User: The target is nucleolar protein NOP52 variant from Hypocreales, possibly just one domain of it: MAATALPFIRNLASSNSKLRTQSISTLESYLSTRQTLPRDEAQKLWTGLFYALWMSDRARAQQHLADRIASLAPPDAGLESWYASFWEVISRQWSSIDALRLDKFLLLVRRLLAAQVRWAVRSGEFGLVAGVLKC

The starting nanobody is: QVQLQESGGGLVQAGGSLRLSCAASGRTSGTNTMAWFRQTPGKEREFVAAIAWSGGSTLYADSVKGRLTISRGNAKNTVSLQMNVLKPDDTAVYYCAAAAPTDDDYIFYWGQGTQVTVSS

Predicted structure:
């Protein structure tokens, strides 16, 4: 399982857009089957995705990559771990985001928050977003 | 279009230090970020550290924070990786990389790599 994150990180840093697209599709497929997602695994995945997004700094490429990343999700049973890990990684690495990169990370944050809110609404459990507001 | 040459690798005992350097040449004006990656046999290349030319922001992998430091070198278009308190797990080929953004994507240029071996 950890090996999946390593090819993903390398291919996201690739100059070949086909390899980047393939890596995200592979991760999407992997996540779609994960009824359980350990917190440490989710943190490794978000760490790799953070690095990949940070390395991309053109507005159009940034928005496209951020949108692809924002659409990634496991089934609902794994979402608590997925969202919690996102906030941990983004908070830990926030100081690394300079002005050139801010817009793409703000896009990612807005989309992840919206997804988390939609999840809380459909599940009826608004406590699922409370930790985010403390960040 | 961009050529990268790493130097400074070698053999060092655990707890020791090394300083890697990377010089970029060619059409470097389009690059905005320099990075270090490393690779051990049988594994994929892993991110180590990056530095943005504009503003000098840095990003580190969690496994190296506090021990490795990326910085601009003294010479034009160079970056350095100061590696302290080295562990056997740091043994790898270290690659310098430069990112050049395009309208829809980015291009990564890679160096040939320099071997770092940490013995116990």
């Amino acid at each position: 399982m950890a090996a999946t994150a390593l090819p993903f990180i390398r291919n996201l840093a690739s100059s070949n857009s086909k390899l980047r697209t393939q890596s995200i599709s592979t991760l999407e497929s992997y996540l779609s089957t994960r009824q359980t997602l350990p917190r440490d695994e989710a943190q490794k995945l978000w760490t790799g995705l953070f690095y990949a997004l940070w390395m991309s700094d053109r507005a159009r490429a940034q928005q496209h990559l951020a949108d692809r990343i924002a659409s990634l999700a496991p089934p609902d049973a794994g979402l608590e771990s997925w969202y919690a890990s996102f906030w941990e990684v983004i908070s830990r690495q926030w100081s690394s985001i300079d002005a050139l990169r801010l817009d793409k990370f703000l896009l990612l944050v807005r989309r992840l928050l919206a997804a988390q809110v939609r999840w809380a609404v459909r599940s009826g459990e608004f406590g699922l977003v409370a930790g985010v507001l403390k960040c | 279009q961009v050529q990268l040459q790493e130097s400074g690798g070698g053999l060092v005992q655990a707890g020791g230090s090394l300083r890697l350097s990377c010089a970029a040449s060619g059409r470097t004006s389009g690059t905005n970020t320099m990075a270090w990656f490393r690779q051990t046999p049988g594994k994929e290349r892993e991110f180590v550290a990056a530095i943005a030319w504009s503003g000098g922001s840095t990003l580190y992998a969690d496994s190296v924070k506090g021990r490795l430091t990326i910085s601009r070198g003294n010479a034009k278009n160079t970056v350095s990786l100061q590696m302290n308190v080295l562990k056997p797990d740091d043994t790898a080929v270290y690659y310098c990389a430069a990112a050049a953004p395009t309208d829809d994507d980015y291009i990564f240029y890679w160096g040939q790599g320099t071997q770092v071996t940490v013995s116990s």

Where does it sit?

Advisor: It lies against a largely helical surface. Its CDR2 and framework cover the target's F50, Y51, W54 and M55, while CDR3 reaches the target's A13, S15, R20 and D57. Numbering runs sequentially along each chain. All structures and binding effects here are predictions, with no binder made or tested. Each candidate is compared with the parent sequence, the best design up to that point.

User: What do T33→Y, S57→D and F108→R do together?

Advisor: In CDR1, T33 packs on the target's W54 and hydrogen-bonds to R101. In CDR2, S57 rests on target D98, and in CDR3, F108 lies against target A13 and M55. The predicted effect is neutral, so the parent sequence stays. In a shifted pose, Y33 packs on target W54 and M55, while the other two new residues only graze the surface. Gains and losses may cancel.

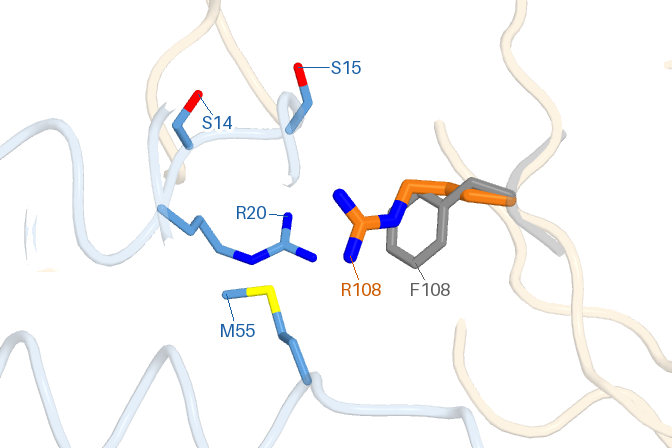
F108→R near target S14, S15, R20 and M55, with the old binder overlaid on the new pose, the old side chain gray, the new one orange and target residues blue. The close-ups each come from a single predicted structure, whose polar contacts are dashed; some don't hold up in repeat predictions, and the text doesn't count them.

User: What about N32→Y?

Advisor: This CDR1 asparagine has no steady contact with the target. The edit is expected to reduce affinity. No reliable pose emerges, and the contacts do not explain why.

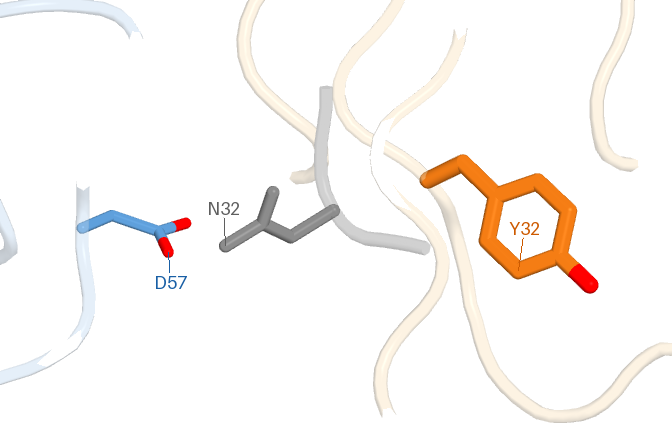
N32→Y near target D57, overlaid on the parent's pose.

User: And I51→L, L59→I and Y106→W?

Advisor: In CDR2, I51 brushes the target's W54, and L59 packs on its F50, Y51, W54 and S96. In CDR3, Y106 touches target A13 and S56 and hydrogen-bonds to the L12 backbone. The predicted effect is negative, and the binder's placement becomes uncertain. Reshaping two well-connected side chains may spoil the fit, though no single edit can be blamed.

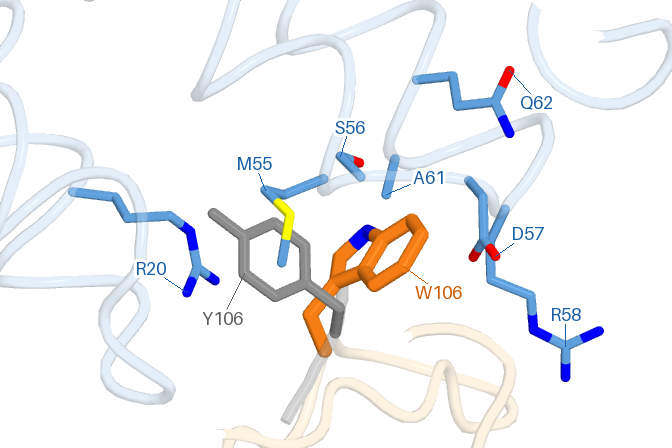
Y106→W overlaid on the parent's pose, near target R20, M55, S56 and D57.

User: How does F108→I fare alone?

Advisor: It replaces the ring lying on the target's A13 and M55. The predicted effect is probably negative. With no dependable pose the reason is unclear, but hydrophobicity alone seems insufficient here.

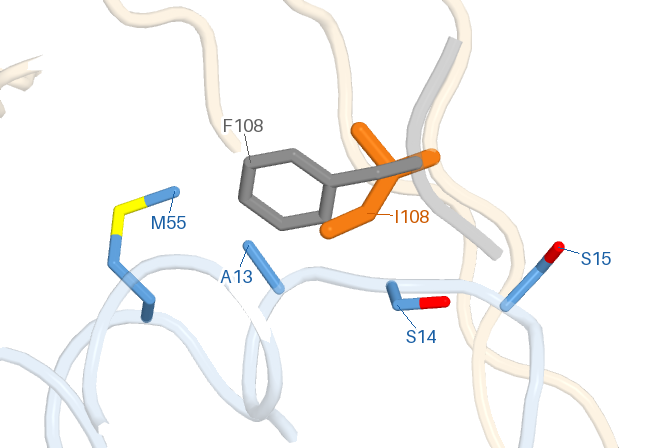
F108→I with target A13, S14, S15 and M55.

User: What happens with L59→E?

Advisor: L59 sits against the target's F50, Y51, W54 and S96. Glutamate is expected to reduce affinity, and the complex has no convincing arrangement. Burying a charge among aromatic rings likely costs hydration without supplying an ionic partner.

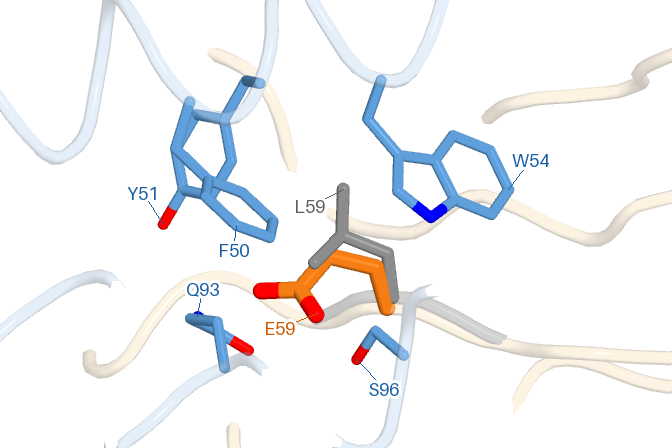
L59→E overlaid on the parent's pose, among target F50, Y51, W54 and S96.

User: Suppose CDR3 takes P101→L, D104→L and Y106→I.

Advisor: P101 rests on the target's D57, D104 has no stable partner, and Y106 contacts target L12, A13 and S56. For this candidate the predicted effect is negative, with no trustworthy pose. Losing proline's rigidity or tyrosine's hydrogen bond could each contribute.

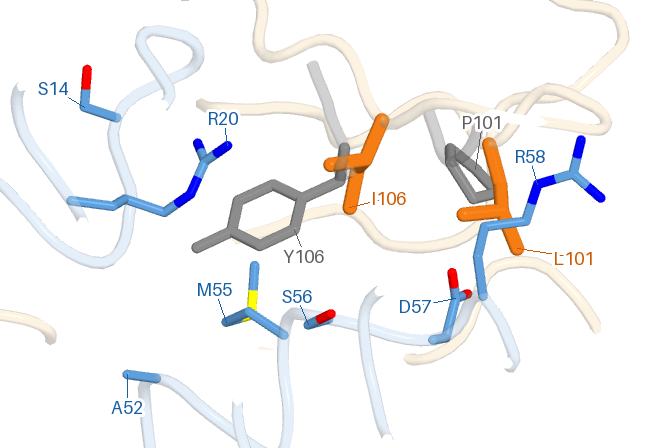
Y106→I and P101→L overlaid on the parent's pose, near target R20, M55, S56 and D57.

User: And Y106→V by itself?

Advisor: This removes the tyrosine that bonds to the target's L12 backbone and packs on A13 and S56. Affinity is expected to fall, and the docking is unresolved. Valine is short and has no polar group, so it probably cannot replace those contacts.

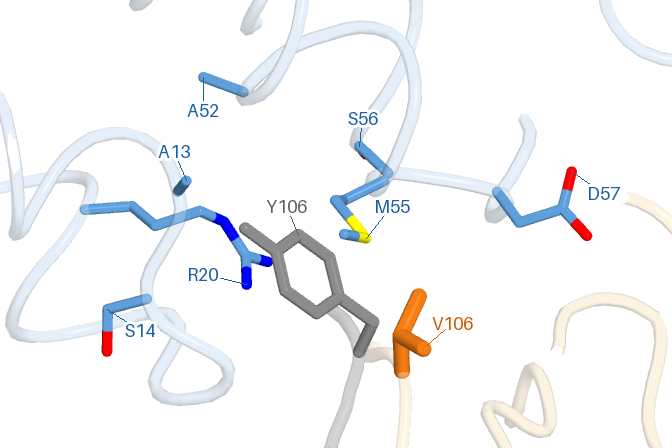
Y106→V with target A13, R20, M55, S56 and D57.

User: What does A50→Y do?

Advisor: A50, in CDR2, packs on the target's W54. The predicted effect is negative. The binder finds no clear position, perhaps because a gap that suits a methyl group cannot hold a ring.

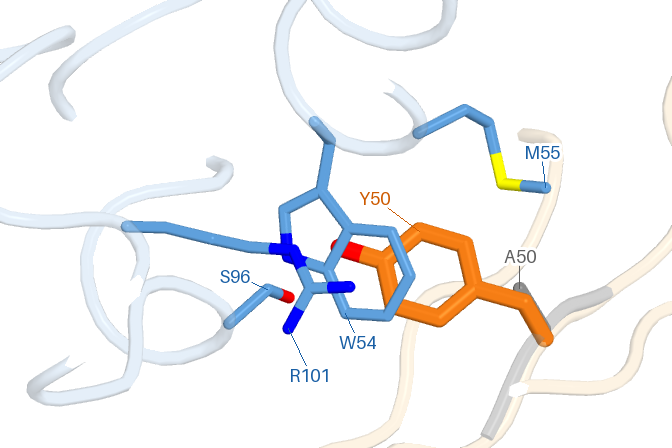
A50→Y overlaid on the parent's pose, near target W54, M55, S96 and R101.

User: How about F108→N?

Advisor: Again the edit replaces the ring on the target's A13 and M55. It is expected to enhance affinity greatly, and this candidate becomes the parent sequence. The pose shifts, and N108 hydrogen-bonds to the side chain and backbone of target S15 while packing on S15 and N16. A compact amide plausibly suits this polar loop, offering bonds that phenylalanine and isoleucine cannot, at a shorter reach than arginine.

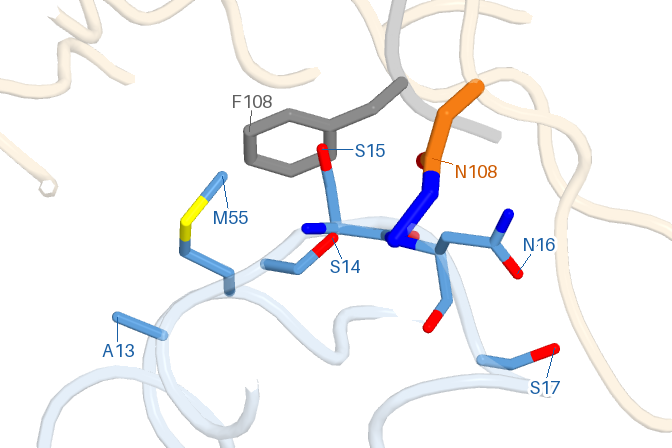
F108→N with target A13, S15, N16 and M55.

User: What does A35→Y do on that background?

Advisor: A35, in CDR1, only just reaches the target's M55. The predicted effect is strongly positive, so Y35 joins N108 in the parent sequence. The tyrosine packs on target W54 and M55, probably filling space that alanine leaves empty. The pose moves again, bringing binder T33 onto target W54, F37 onto S15 and S57 onto S96. This apparently outweighs losing a hydrogen bond from binder S57 to target D98 and a salt bridge from binder D62 to target R92.

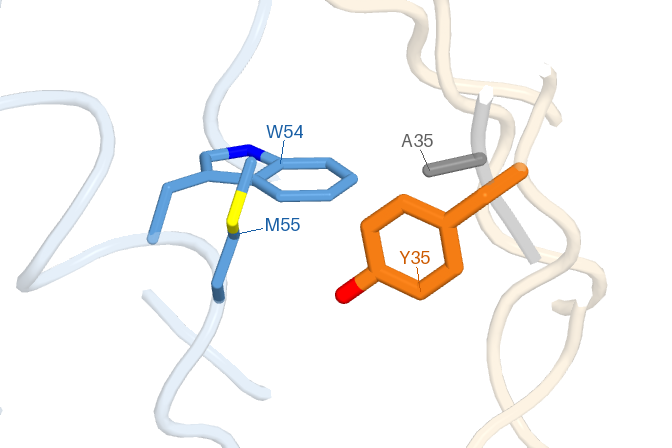
A35→Y with target W54 and M55.

User: What about Y35→M, S57→F and P101→Y?

Advisor: Y35 covers the target's W54 and M55, S57 touches its S96 and D98, and P101 skims its R58. Together the edits are expected to reduce affinity sharply, and no credible pose remains. Losing the ring at 35 may matter, but so may the added bulk at the other two positions.

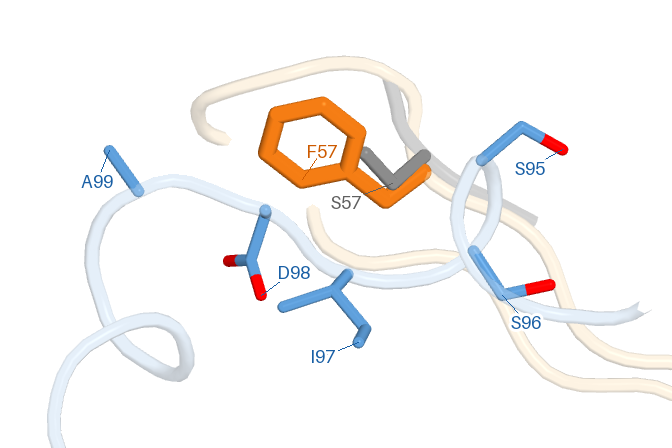
S57→F overlaid on the parent's pose, near target S95, S96, I97 and D98.

User: And T58→Y?

Advisor: T58, in CDR2, hydrogen-bonds through its backbone to the target's S96. The predicted effect is negative. That bond survives, but the ring adds no contact. Binder L59 loses its packing on target S96, and binder D104 its backbone bond to target S17, suggesting an indirect disturbance.

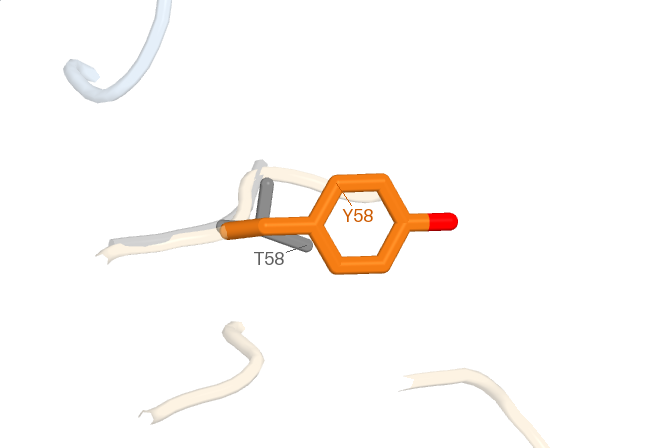
T58→Y, with no target residue close enough to draw.

User: What does T102→N change?

Advisor: T102, in CDR3, makes a backbone hydrogen bond to the target's R58. Expected affinity is essentially unchanged, and the parent sequence is kept. N102 hardly meets R58, while binder K65 gains a hydrogen bond to target Q93, possibly offsetting the loss.

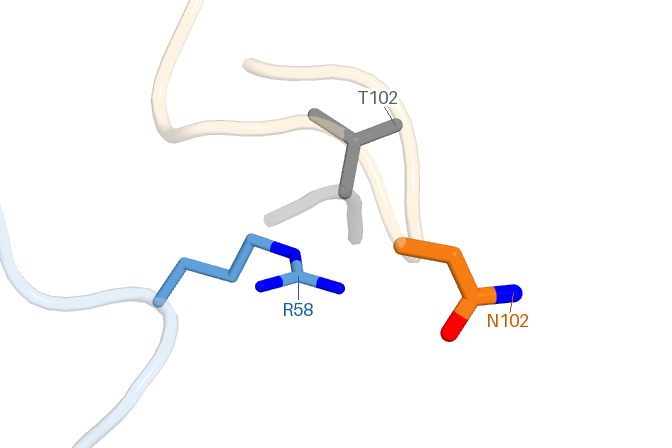
T102→N with target R58.

User: How do T33→S, Y106→E and N108→Y fare?

Advisor: T33 packs on the target's W54 and bonds to its R101. In the current pose, Y106 rests on target N16, and N108 no longer has a steady contact. The combination is expected to enhance affinity, and all three edits enter the parent sequence.

S33 keeps threonine's contacts and adds a hydrogen bond to target D57. E106 forms a salt bridge with target R20, packs on S56 and D57, and bonds to the backbone of D57 and R58. Y108 packs on target S15. A few contacts elsewhere are traded, including the loss of binder F47 on target M55. Glutamate's charge plausibly suits the arginine and backbone NH groups, and the repositioned binder may now accommodate a ring at 108. No edit is isolated, so the credit is shared.

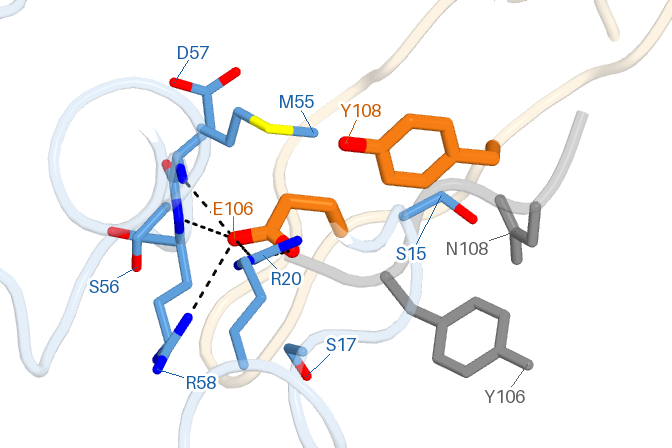
Y106→E and N108→Y with target S15, R20, S56, D57 and R58.

User: And A52→Y, T102→L and Y108→S?

Advisor: A52, in CDR2, packs on the target's D98, T102 pairs backbone to backbone with its A59, and Y108 lies on its S15. The predicted effect is negative. Y52 reaches target D98 and L100, but L102 and S108 make no lasting contact, and binder E106 loses its salt bridge to target R20. A loosened CDR3 likely outweighs the contacts gained elsewhere.

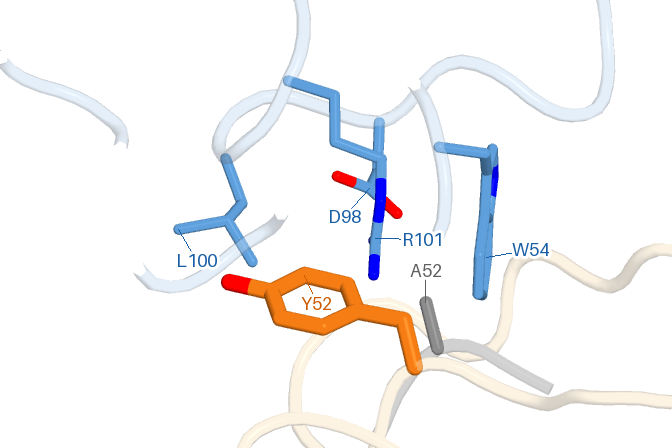
A52→Y with target W54, D98, L100 and R101.

User: Which design is best overall?

Advisor: It carries T33→S, A35→Y, Y106→E and F108→Y, the last by way of asparagine. Its modelled interface is confident, and it is expected to enhance affinity greatly over the start.

Its sequence is: QVQLQESGGGLVQAGGSLRLSCAASGRTSGTNSMYWFRQTPGKEREFVAAIAWSGGSTLYADSVKGRLTISRGNAKNTVSLQMNVLKPDDTAVYYCAAAAPTDDDEIYYWGQGTQVTVSS

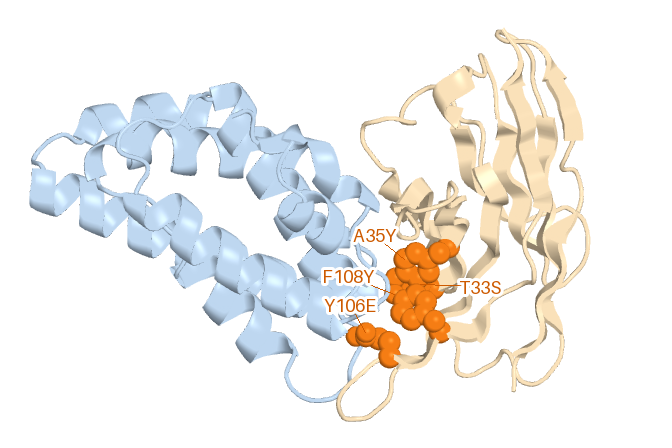
The whole complex, with the target pale blue, the binder pale orange and side chains that differ from the start as orange spheres.

User: What does this target want from a binder?

Advisor: The predictions favor hydrophobic cover over the target's F50, Y51, W54 and M55, supplied by an aromatic ring at binder position 35, leucine at 59, a small residue at 50 and the framework's F47. Beside that patch, a small hydroxyl side chain at 33 bonds to target D57 and R101.

In CDR3 they favor acidic residues facing target arginines: E106 pairs with R20, and D103 and D104 with R60. Position 108 faces target S15 and depends on the pose, with asparagine favored alone and tyrosine in a later combination.

They disfavor a charge at binder position 59, tyrosine at 32, 50 or 58, and, at least in the starting pose, short nonpolar residues at 106. Added bulk appears to help where it fills space against the target's aromatic patch, while the polar rim seems better served by hydrogen bonds and complementary charge.